# Substitutions in a minibinder against peptide-methionine (S)-S-oxide reductase

The target was a eukaryotic peptide-methionine (S)-S-oxide reductase.

Target sequence: MGNELSEPTEPLNKIYPDDPIDPDTQRAAFANGCFWGTQKFFEKQFADGLKKSYVGYMGGTHESPTYNKVCNGDTGHAEVLYLEYYPSKVKYEDLCEYFWRMHDPTTLNRQGNDIGTQYRSALFYYNEDQLKIAGKVKDRIQRKINKPIVTTFEKASAFFIGEDYHQKYLENNYGGYCNHRLHW

Starting binder: SALRLVREAVPRLTPLQRRLDAARSRADKDAVLAEIRREANAAFDRAEADPAIARSLLGLEHDYHSGGGDPDGAFRRLLAGLRRKVRELEREQQ

The two are predicted to dock like this:
Amino acid sequence: MGNELSEPTEPLNKIYPDDPIDPDTQRAAFANGCFWGTQKFFEKQFADGLKKSYVGYMGGTHESPTYNKVCNGDTGHAEVLYLEYYPSKVKYEDLCEYFWRMHDPTTLNRQGNDIGTQYRSALFYYNEDQLKIAGKVKDRIQRKINKPIVTTFEKASAFFIGEDYHQKYLENNYGGYCNHRLHW
Amino acid sequence: SALRLVREAVPRLTPLQRRLDAARSRADKDAVLAEIRREANAAFDRAEADPAIARSLLGLEHDYHSGGGDPDGAFRRLLAGLRRKVRELEREQQ
């Protein structure tokens, strides 16, 4: 049997849950609609509490996602904000509270006029503590909202860093599209 | 260049609008919409290969994909937007 795949796999700009990380930081990942708005809101709210903030794709099976492929809805990926935050400055619970506060978590596979599984409300947990904390926050938020929260809790997997022109889109494109707002 | 890409896309998509308008059954309409999606995806894949082009078309790309509940309207807005982009880029060349 010959070597049919002799070329090395080109590195994708991706981050695995078990990659080395600055020991002063922790990972978090959130999907709540168009990731341009997600990034703008989190960067404004948490500022220097965040070491890294990237928009990209997670949760699907496609190994080489691009914006266009993800937006066609057949990859299973969500539009995701990936964070490395300082737990000495920001509690994970506060990230979860803000995640729900800034979007409508009651519309299955959509956020406003953005319709598709890539725009789903999803929280990607990196460990059991995150899942437990997120569950408690969800229960608290659910008591404030008459409609069921449809946010999926998904185990974090490879994060595919989105194309450079998506990063900080609303900072770089004044007046760009954003349908996120604070609901309380 | 972004101008060349958008100038090439408009003539490919324009006949599809006429076929969409002429469709007499749901099956015919869906077939035209699928062909439109293939042509739009090919254009966006080419745009995404070049960051400068991608930046220039990103709003149109987002708007097209966001209109999944109304694919006819999404296509009409895309074609109108591409035509406006041609005018914009031609003006910038001067």
């Amino acid at each position: 049997m010959g070597n049919e795949l002799s070329e090395p796999t080109e590195p994708l700009n991706k981050i695995y849950p078990d990659d080395p990380i600055d020991p002063d930081t922790q990972r978090a990942a959130f999907a709540n609609g168009c990731f341009w708005g997600t990034q703008k809101f989190f960067e404004k709210q948490f500022a220097d509490g965040l070491k890294k903030s990237y928009v990209g794709y997670m949760g699907g099976t496609h190994e080489s996602p691009t914006y266009n492929k993800v937006c066609n809805g057949d990859t299973g990926h969500a539009e995701v904000l990936y964070l490395e935050y300082y737990p000495s400055k920001v509690k994970y619970e506060d990230l979860c509270e803000y995640f729900w506060r800034m979007h409508d978590p009651t519309t299955l596979n959509r956020q406003g006029n953005d319709i598709g599984t890539q725009y789903r409300s999803a929280l990607f947990y990196y460990n059991e503590d995150q899942l437990k904390i997120a569950g408690k926050v969800k229960d608290r938020i659910q008591r404030k909202i008459n409609k069921p929260i449809v946010t999926t809790f998904e185990k974090a997997s490879a994060f595919f860093i989105g194309e450079d022109y998506h990063q900080k889109y609303l900072e770089n494109n004044y007046g760009g599209y954003c349908n996120h707002r604070l609901h309380w | 260049s972004a101008l060349r890409l958008v100038r090439e896309a408009v003539p490919r998509l324009t006949p599809l609008q006429r076929r969409l308008d002429a469709a007499r059954s749901r099956a015919d309409k869906d077939a035209v919409l699928a062909e439109i999606r293939r042509e739009a995806n090919a254009a966006f894949d080419r745009a995404e290969a070049d960051p400068a082009i991608a930046r220039s078309l990103l709003g149109l790309e987002h708007d097209y994909h966001s209109g999944g509940g109304d694919p006819d309207g999404a296509f009409r807005r895309l074609l109108a937007g591409l035509r406006r982009k041609v005018r914009e880029l031609e003006r910038e060349q001067q």

Every structure and binding outcome here was computed, and none was measured.

## Helix 3 and its neighbor, helix 2

The first step was R55K+E61R, both in binder helix 3. Arg55 formed a salt bridge with target Asp164 and lay against target Tyr165, while Glu61 rested on target Tyr67. The predicted call was far worse. The variant could not be placed reliably on the target, so the starting design remained the baseline. The shorter lysine or the charge reversal at 61 may have been responsible, but the two were not tested separately.

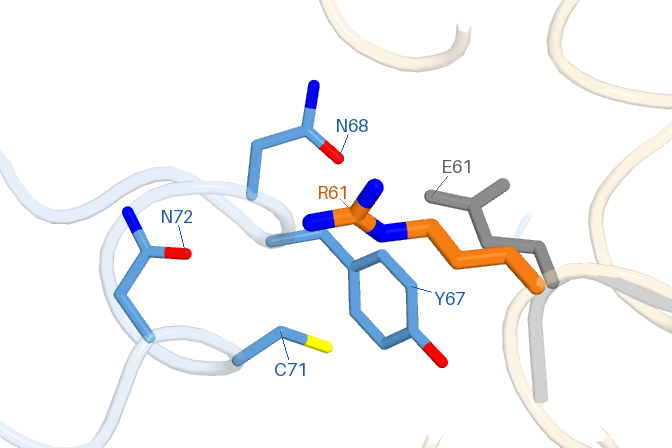
E61R near target Tyr67, Asn68, Cys71 and Asn72, with the old side chain in gray, the new one in orange and target residues in blue. Here and below, any dashes link polar atoms that lie close in one sampled model; the text counts only contacts that most of the models share.

H62Y+H65R replaced two histidines farther along that helix. His62 touched target Trp36 and Tyr177, and His65 hydrogen-bonded to target Asn68 and leaned on target Cys71. Predicted affinity turned out much lower, and no dependable binding arrangement emerged. Both replacements are larger than histidine, so crowding by either one was a plausible cause.

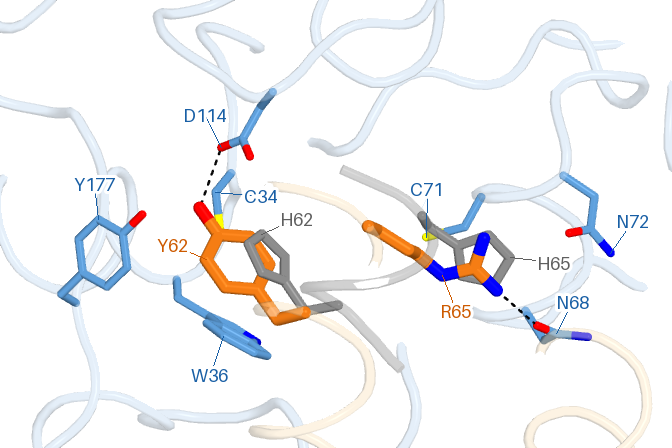
H62Y+H65R among target residues including Trp36, Asn68, Cys71 and Tyr177.

E48F changed binder helix 2. Glu48 hydrogen-bonded to target Thr66 and to the backbone of target Asn68, against which it also packed, and it sat near the like charge of target Glu163. The model expected binding to fall sharply and found no convincing complex. Phenylalanine removed the possible repulsion, but a bulky ring that cannot replace those hydrogen bonds probably suited this polar spot poorly.

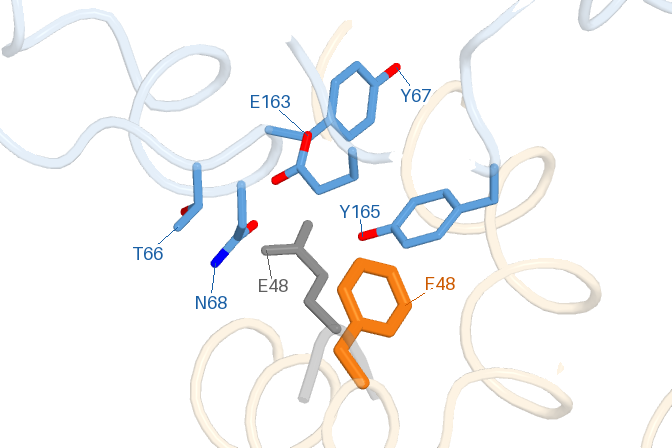
E48F laid onto the baseline's pose, beside target Thr66, Asn68 and Glu163.

## The end of helix 3 and the adjoining loop

G68R put a side chain on binder Gly68, a loop residue with no consistent target contact. The model suggested that it enhanced recognition of the target, and it became the baseline. The arginine hydrogen-bonded to the backbones of target Cys71 and Asn72 and lay against Asn72. Its length and hydrogen-bond donors likely let it reach carbonyl oxygens that glycine could not.

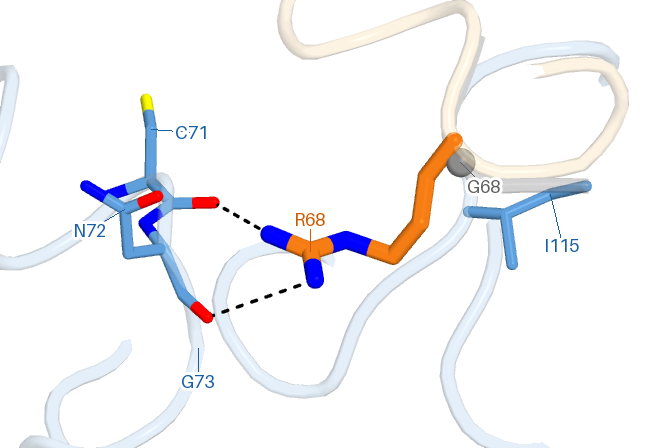
G68R with target Cys71, Asn72, Gly73 and Ile115.

S66G removed the side chain of binder Ser66, which rested against target Asp114. The computed effect on binding was unfavorable, so serine stayed. Gly66 made a backbone-to-backbone hydrogen bond with target Ile115 but gave up the Asp114 contact. The lost packing and glycine's weak tendency to form helices may have outweighed the new bond.

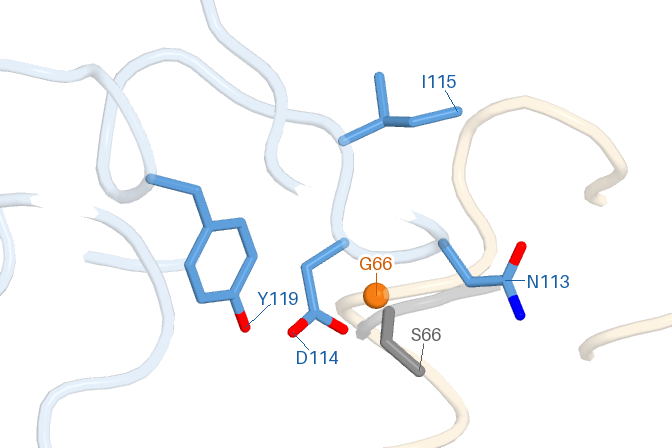
S66G with target Asn113, Asp114, Ile115 and Tyr119.

## The target's aromatic cluster and the Asp114 patch

L58A shortened binder Leu58, which nestled among target Trp36, Tyr67, Tyr165, His166 and Tyr169. Here the predicted call was worse. Alanine no longer reached Tyr67 or His166, and the salt bridge from binder Arg55 to target Asp164 also disappeared. A methyl group probably left this aromatic pocket underfilled.

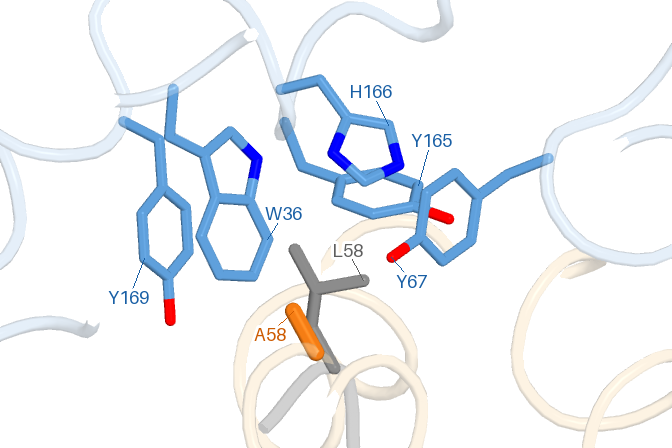
L58A among target Trp36, Tyr67, Tyr165, His166 and Tyr169.

A54M+G69A paired a helix 3 substitution with one in the loop. Binder Ala54 sat against target Tyr165, and Gly69 only grazed target Ile115. Modelled affinity came out far below the baseline. Met54 still met Tyr165 and Ala69 still just brushed Ile115, so the contacts did not explain the drop or show which substitution caused it.

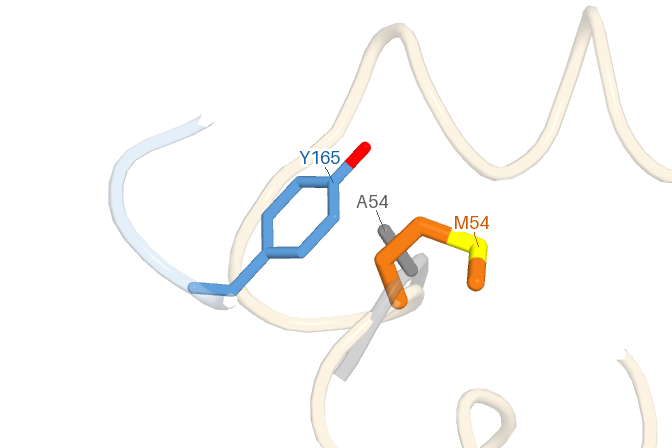
A54M beside target Tyr165.

S66A removed only the hydroxyl from binder Ser66, the residue resting on target Asp114. The model expected binding to rise, and S66A joined G68R in the baseline. Ala66 kept the Asp114 contact, added packing against target Tyr119 and made the backbone hydrogen bond with target Ile115. Glycine had made that bond too, which pointed to alanine's methyl group and helix preference as the likely advantages. Elsewhere, binder Glu48 lost its hydrogen bond to target Thr66, suggesting that this particular bond was dispensable.

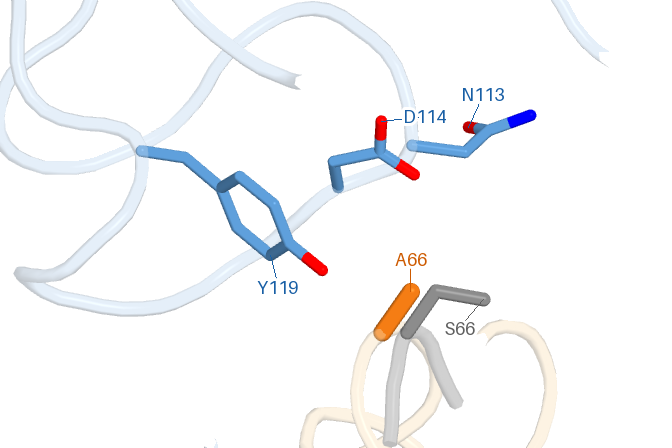
S66A with target Asn113, Asp114 and Tyr119.

## The glutamates facing target Tyr67 and Asn68

E48D shortened binder Glu48, which still packed against target Asn68, bonded to its backbone and lay near target Glu163. The model suggested that this severely hindered recognition, and it could not settle on a bound position. Aspartate kept the charge but is one methylene shorter. Taken with E48F, this implied that the site needed a polar group with enough reach to meet the target backbone.

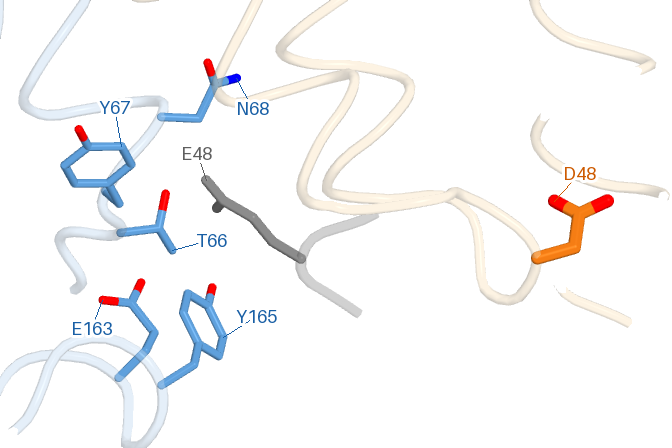
E48D laid onto the baseline's pose, near target Thr66, Tyr67, Asn68 and Glu163.

E61D applied the same shortening to binder Glu61, which lay against target Tyr67. The predicted effect was strongly unfavorable. Asp61 still touched Tyr67, while binder Ala66 lost target Tyr119 and binder Glu48 regained its bond to target Thr66. These modest shifts did not readily account for so large a loss, although aspartate's poorer fit in helices may have contributed.

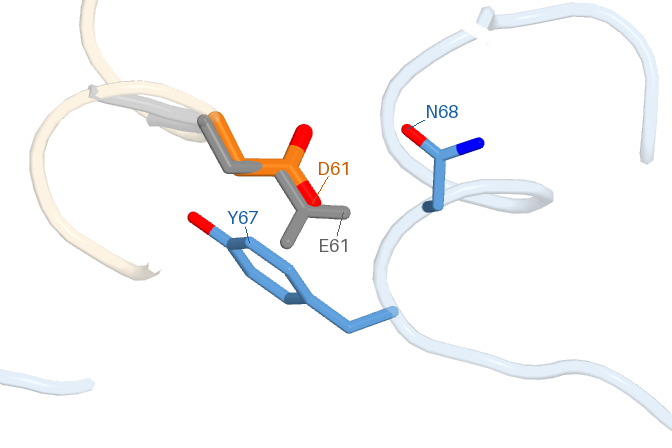
E61D beside target Tyr67 and Asn68.

## Along the binding face of helix 3

L58Q put a polar amide in place of binder Leu58, amid target Trp36, Tyr67, Tyr165, His166 and Tyr169. The model's call was far worse. Gln58 hydrogen-bonded to His166 and the backbone of Tyr165 but lost the packing against Tyr67 and His166. The bond from binder Glu48 to target Thr66 also returned. The new bonds probably could not repay the cost of stripping water from an amide and giving up leucine's hydrophobic fit.

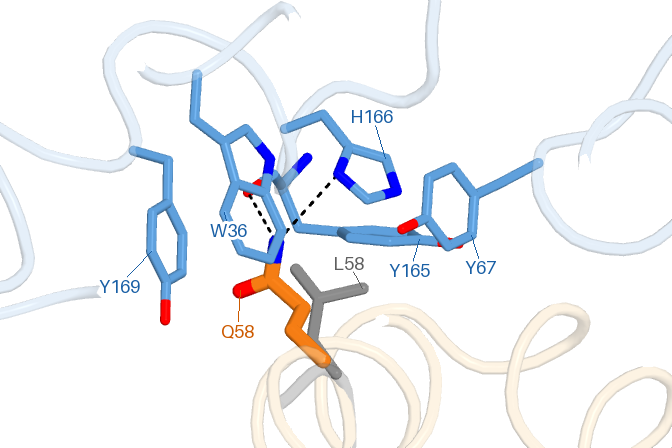
L58Q surrounded by target Trp36, Tyr67, Tyr165, His166 and Tyr169.

L58P replaced the same leucine, in the same aromatic pocket, with proline. Computed affinity turned out much lower. Pro58 retained the pocket contacts except for target Tyr67, which alanine and glutamine had also lost. Proline likely underfilled the pocket and, lacking a backbone NH, may have distorted the helix as well.

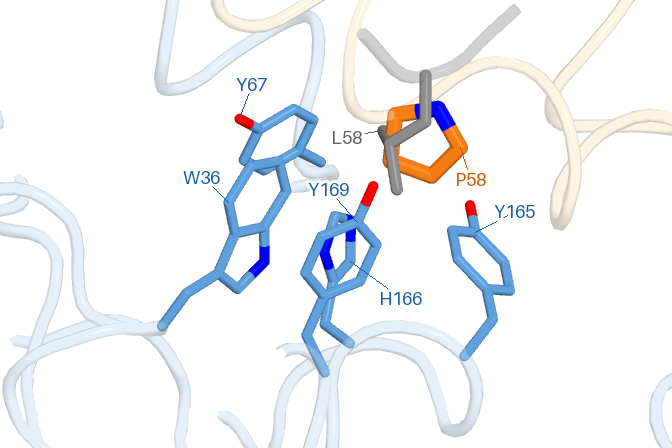
L58P with target Trp36, Tyr67, Tyr165, His166 and Tyr169.

A66Q enlarged binder Ala66, which touched target Asp114 and Tyr119 and shared a backbone hydrogen bond with target Ile115. The model expected binding to fall steeply. Gln66 lay against target Asn113 and Tyr177 and hydrogen-bonded to Asp114 and Tyr177, and binder Asn41 gained a bond to target Asn68. However, the Tyr119 packing and the Ile115 bond were gone. The longer side chain may have prevented the close approach that alanine allowed.

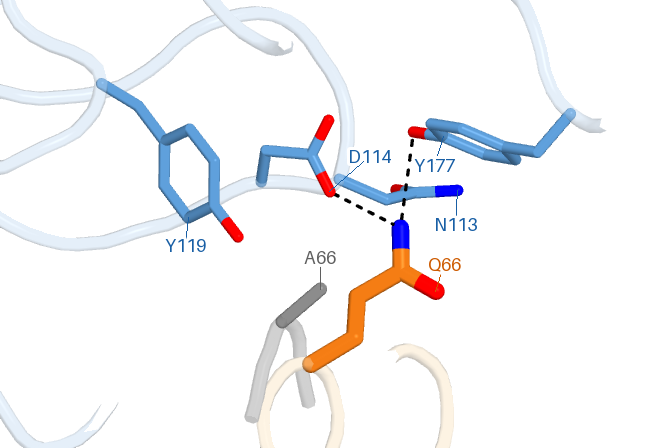
A66Q with target Asn113, Asp114, Tyr119 and Tyr177.

A54I added a branched side chain where binder Ala54 met target Tyr165. The model suggested that it greatly hindered recognition, and no trustworthy complex was obtained. There was probably little spare room against the tyrosine ring. The earlier A54M+G69A result agreed with that reading, though it had not isolated position 54.

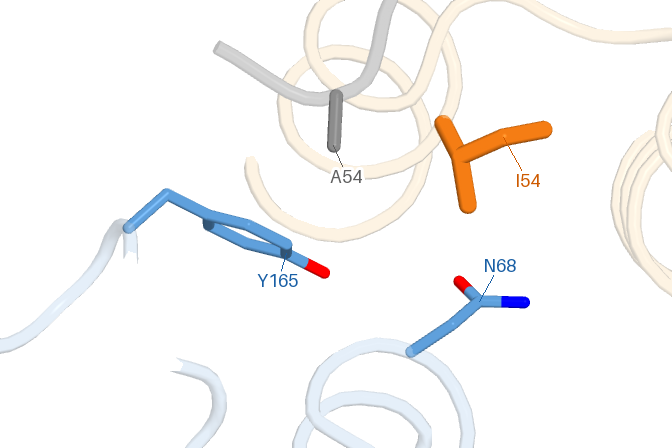
A54I laid onto the baseline's pose, with target Asn68 and Tyr165.

R55P+E61Q changed binder Arg55, which in this baseline touched target Tyr165 without its original salt bridge, and Glu61, which rested on target Tyr67. The predicted effect was favorable, and both substitutions were kept. Pro55 maintained the Tyr165 contact, while Gln61 stayed on Tyr67 and added a hydrogen bond to target Asn68.

Elsewhere, binder Asn41 exchanged its backbone hydrogen bond to target Asn68 for a side-chain one, binder Glu48 regained target Thr66, and binder Arg68 picked up packing against target Gly116. Glutamine preserves glutamate's length while adding a donor, and proline is often tolerated near the start of a helix. Either substitution might have helped, and neither could be credited alone.

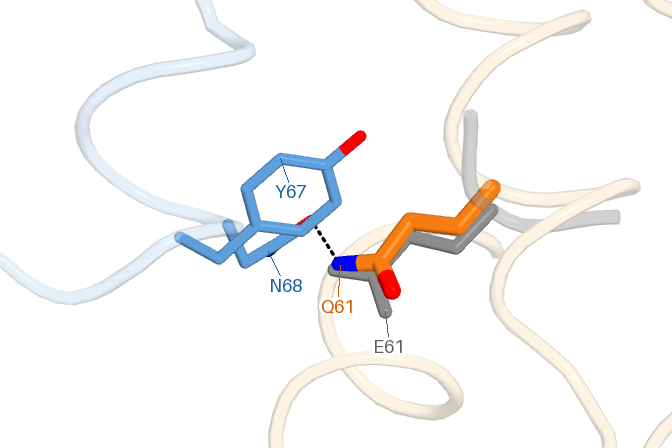
E61Q beside target Tyr67 and Asn68.

## The whole interface

The best design carried R55P+E61Q+S66A+G68R and was predicted to bind far better than the starting binder, with a confidently modelled interface.

Final binder: SALRLVREAVPRLTPLQRRLDAARSRADKDAVLAEIRREANAAFDRAEADPAIAPSLLGLQHDYHAGRGDPDGAFRRLLAGLRRKVRELEREQQ

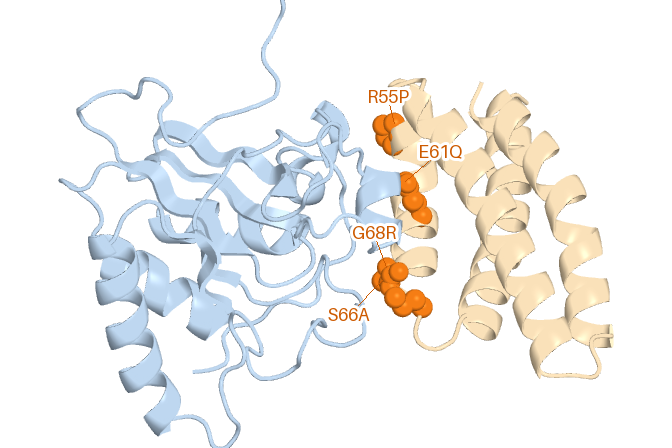
The whole final complex, with the target in pale blue, the binder in pale orange and side chains that differ from the start as orange spheres.

Against the target's aromatic cluster, the predictions favored leucine at binder position 58 and a small alanine at 54. Around target Asn68, they favored polar side chains with sufficient reach: glutamate at 48 and glutamine at 61, the latter tested only together with Pro55. Binder Asn41, Phe44 and Asp45 also met that asparagine but were never varied, and His62 and His65 fared better than the larger pair tried. At the far end of helix 3, the preference was for alanine at 66, close against target Asp114 and Tyr119, and for a loop arginine at 68 that could bond to the target backbone.

The predictions argued against bulk at binder positions 54 and 66, glycine at 66, an aromatic ring at 48, aspartate at 48 or 61, and a smaller or polar residue at 58. Extra hydrogen bonds accompanied better predicted binding only when the existing packing was preserved.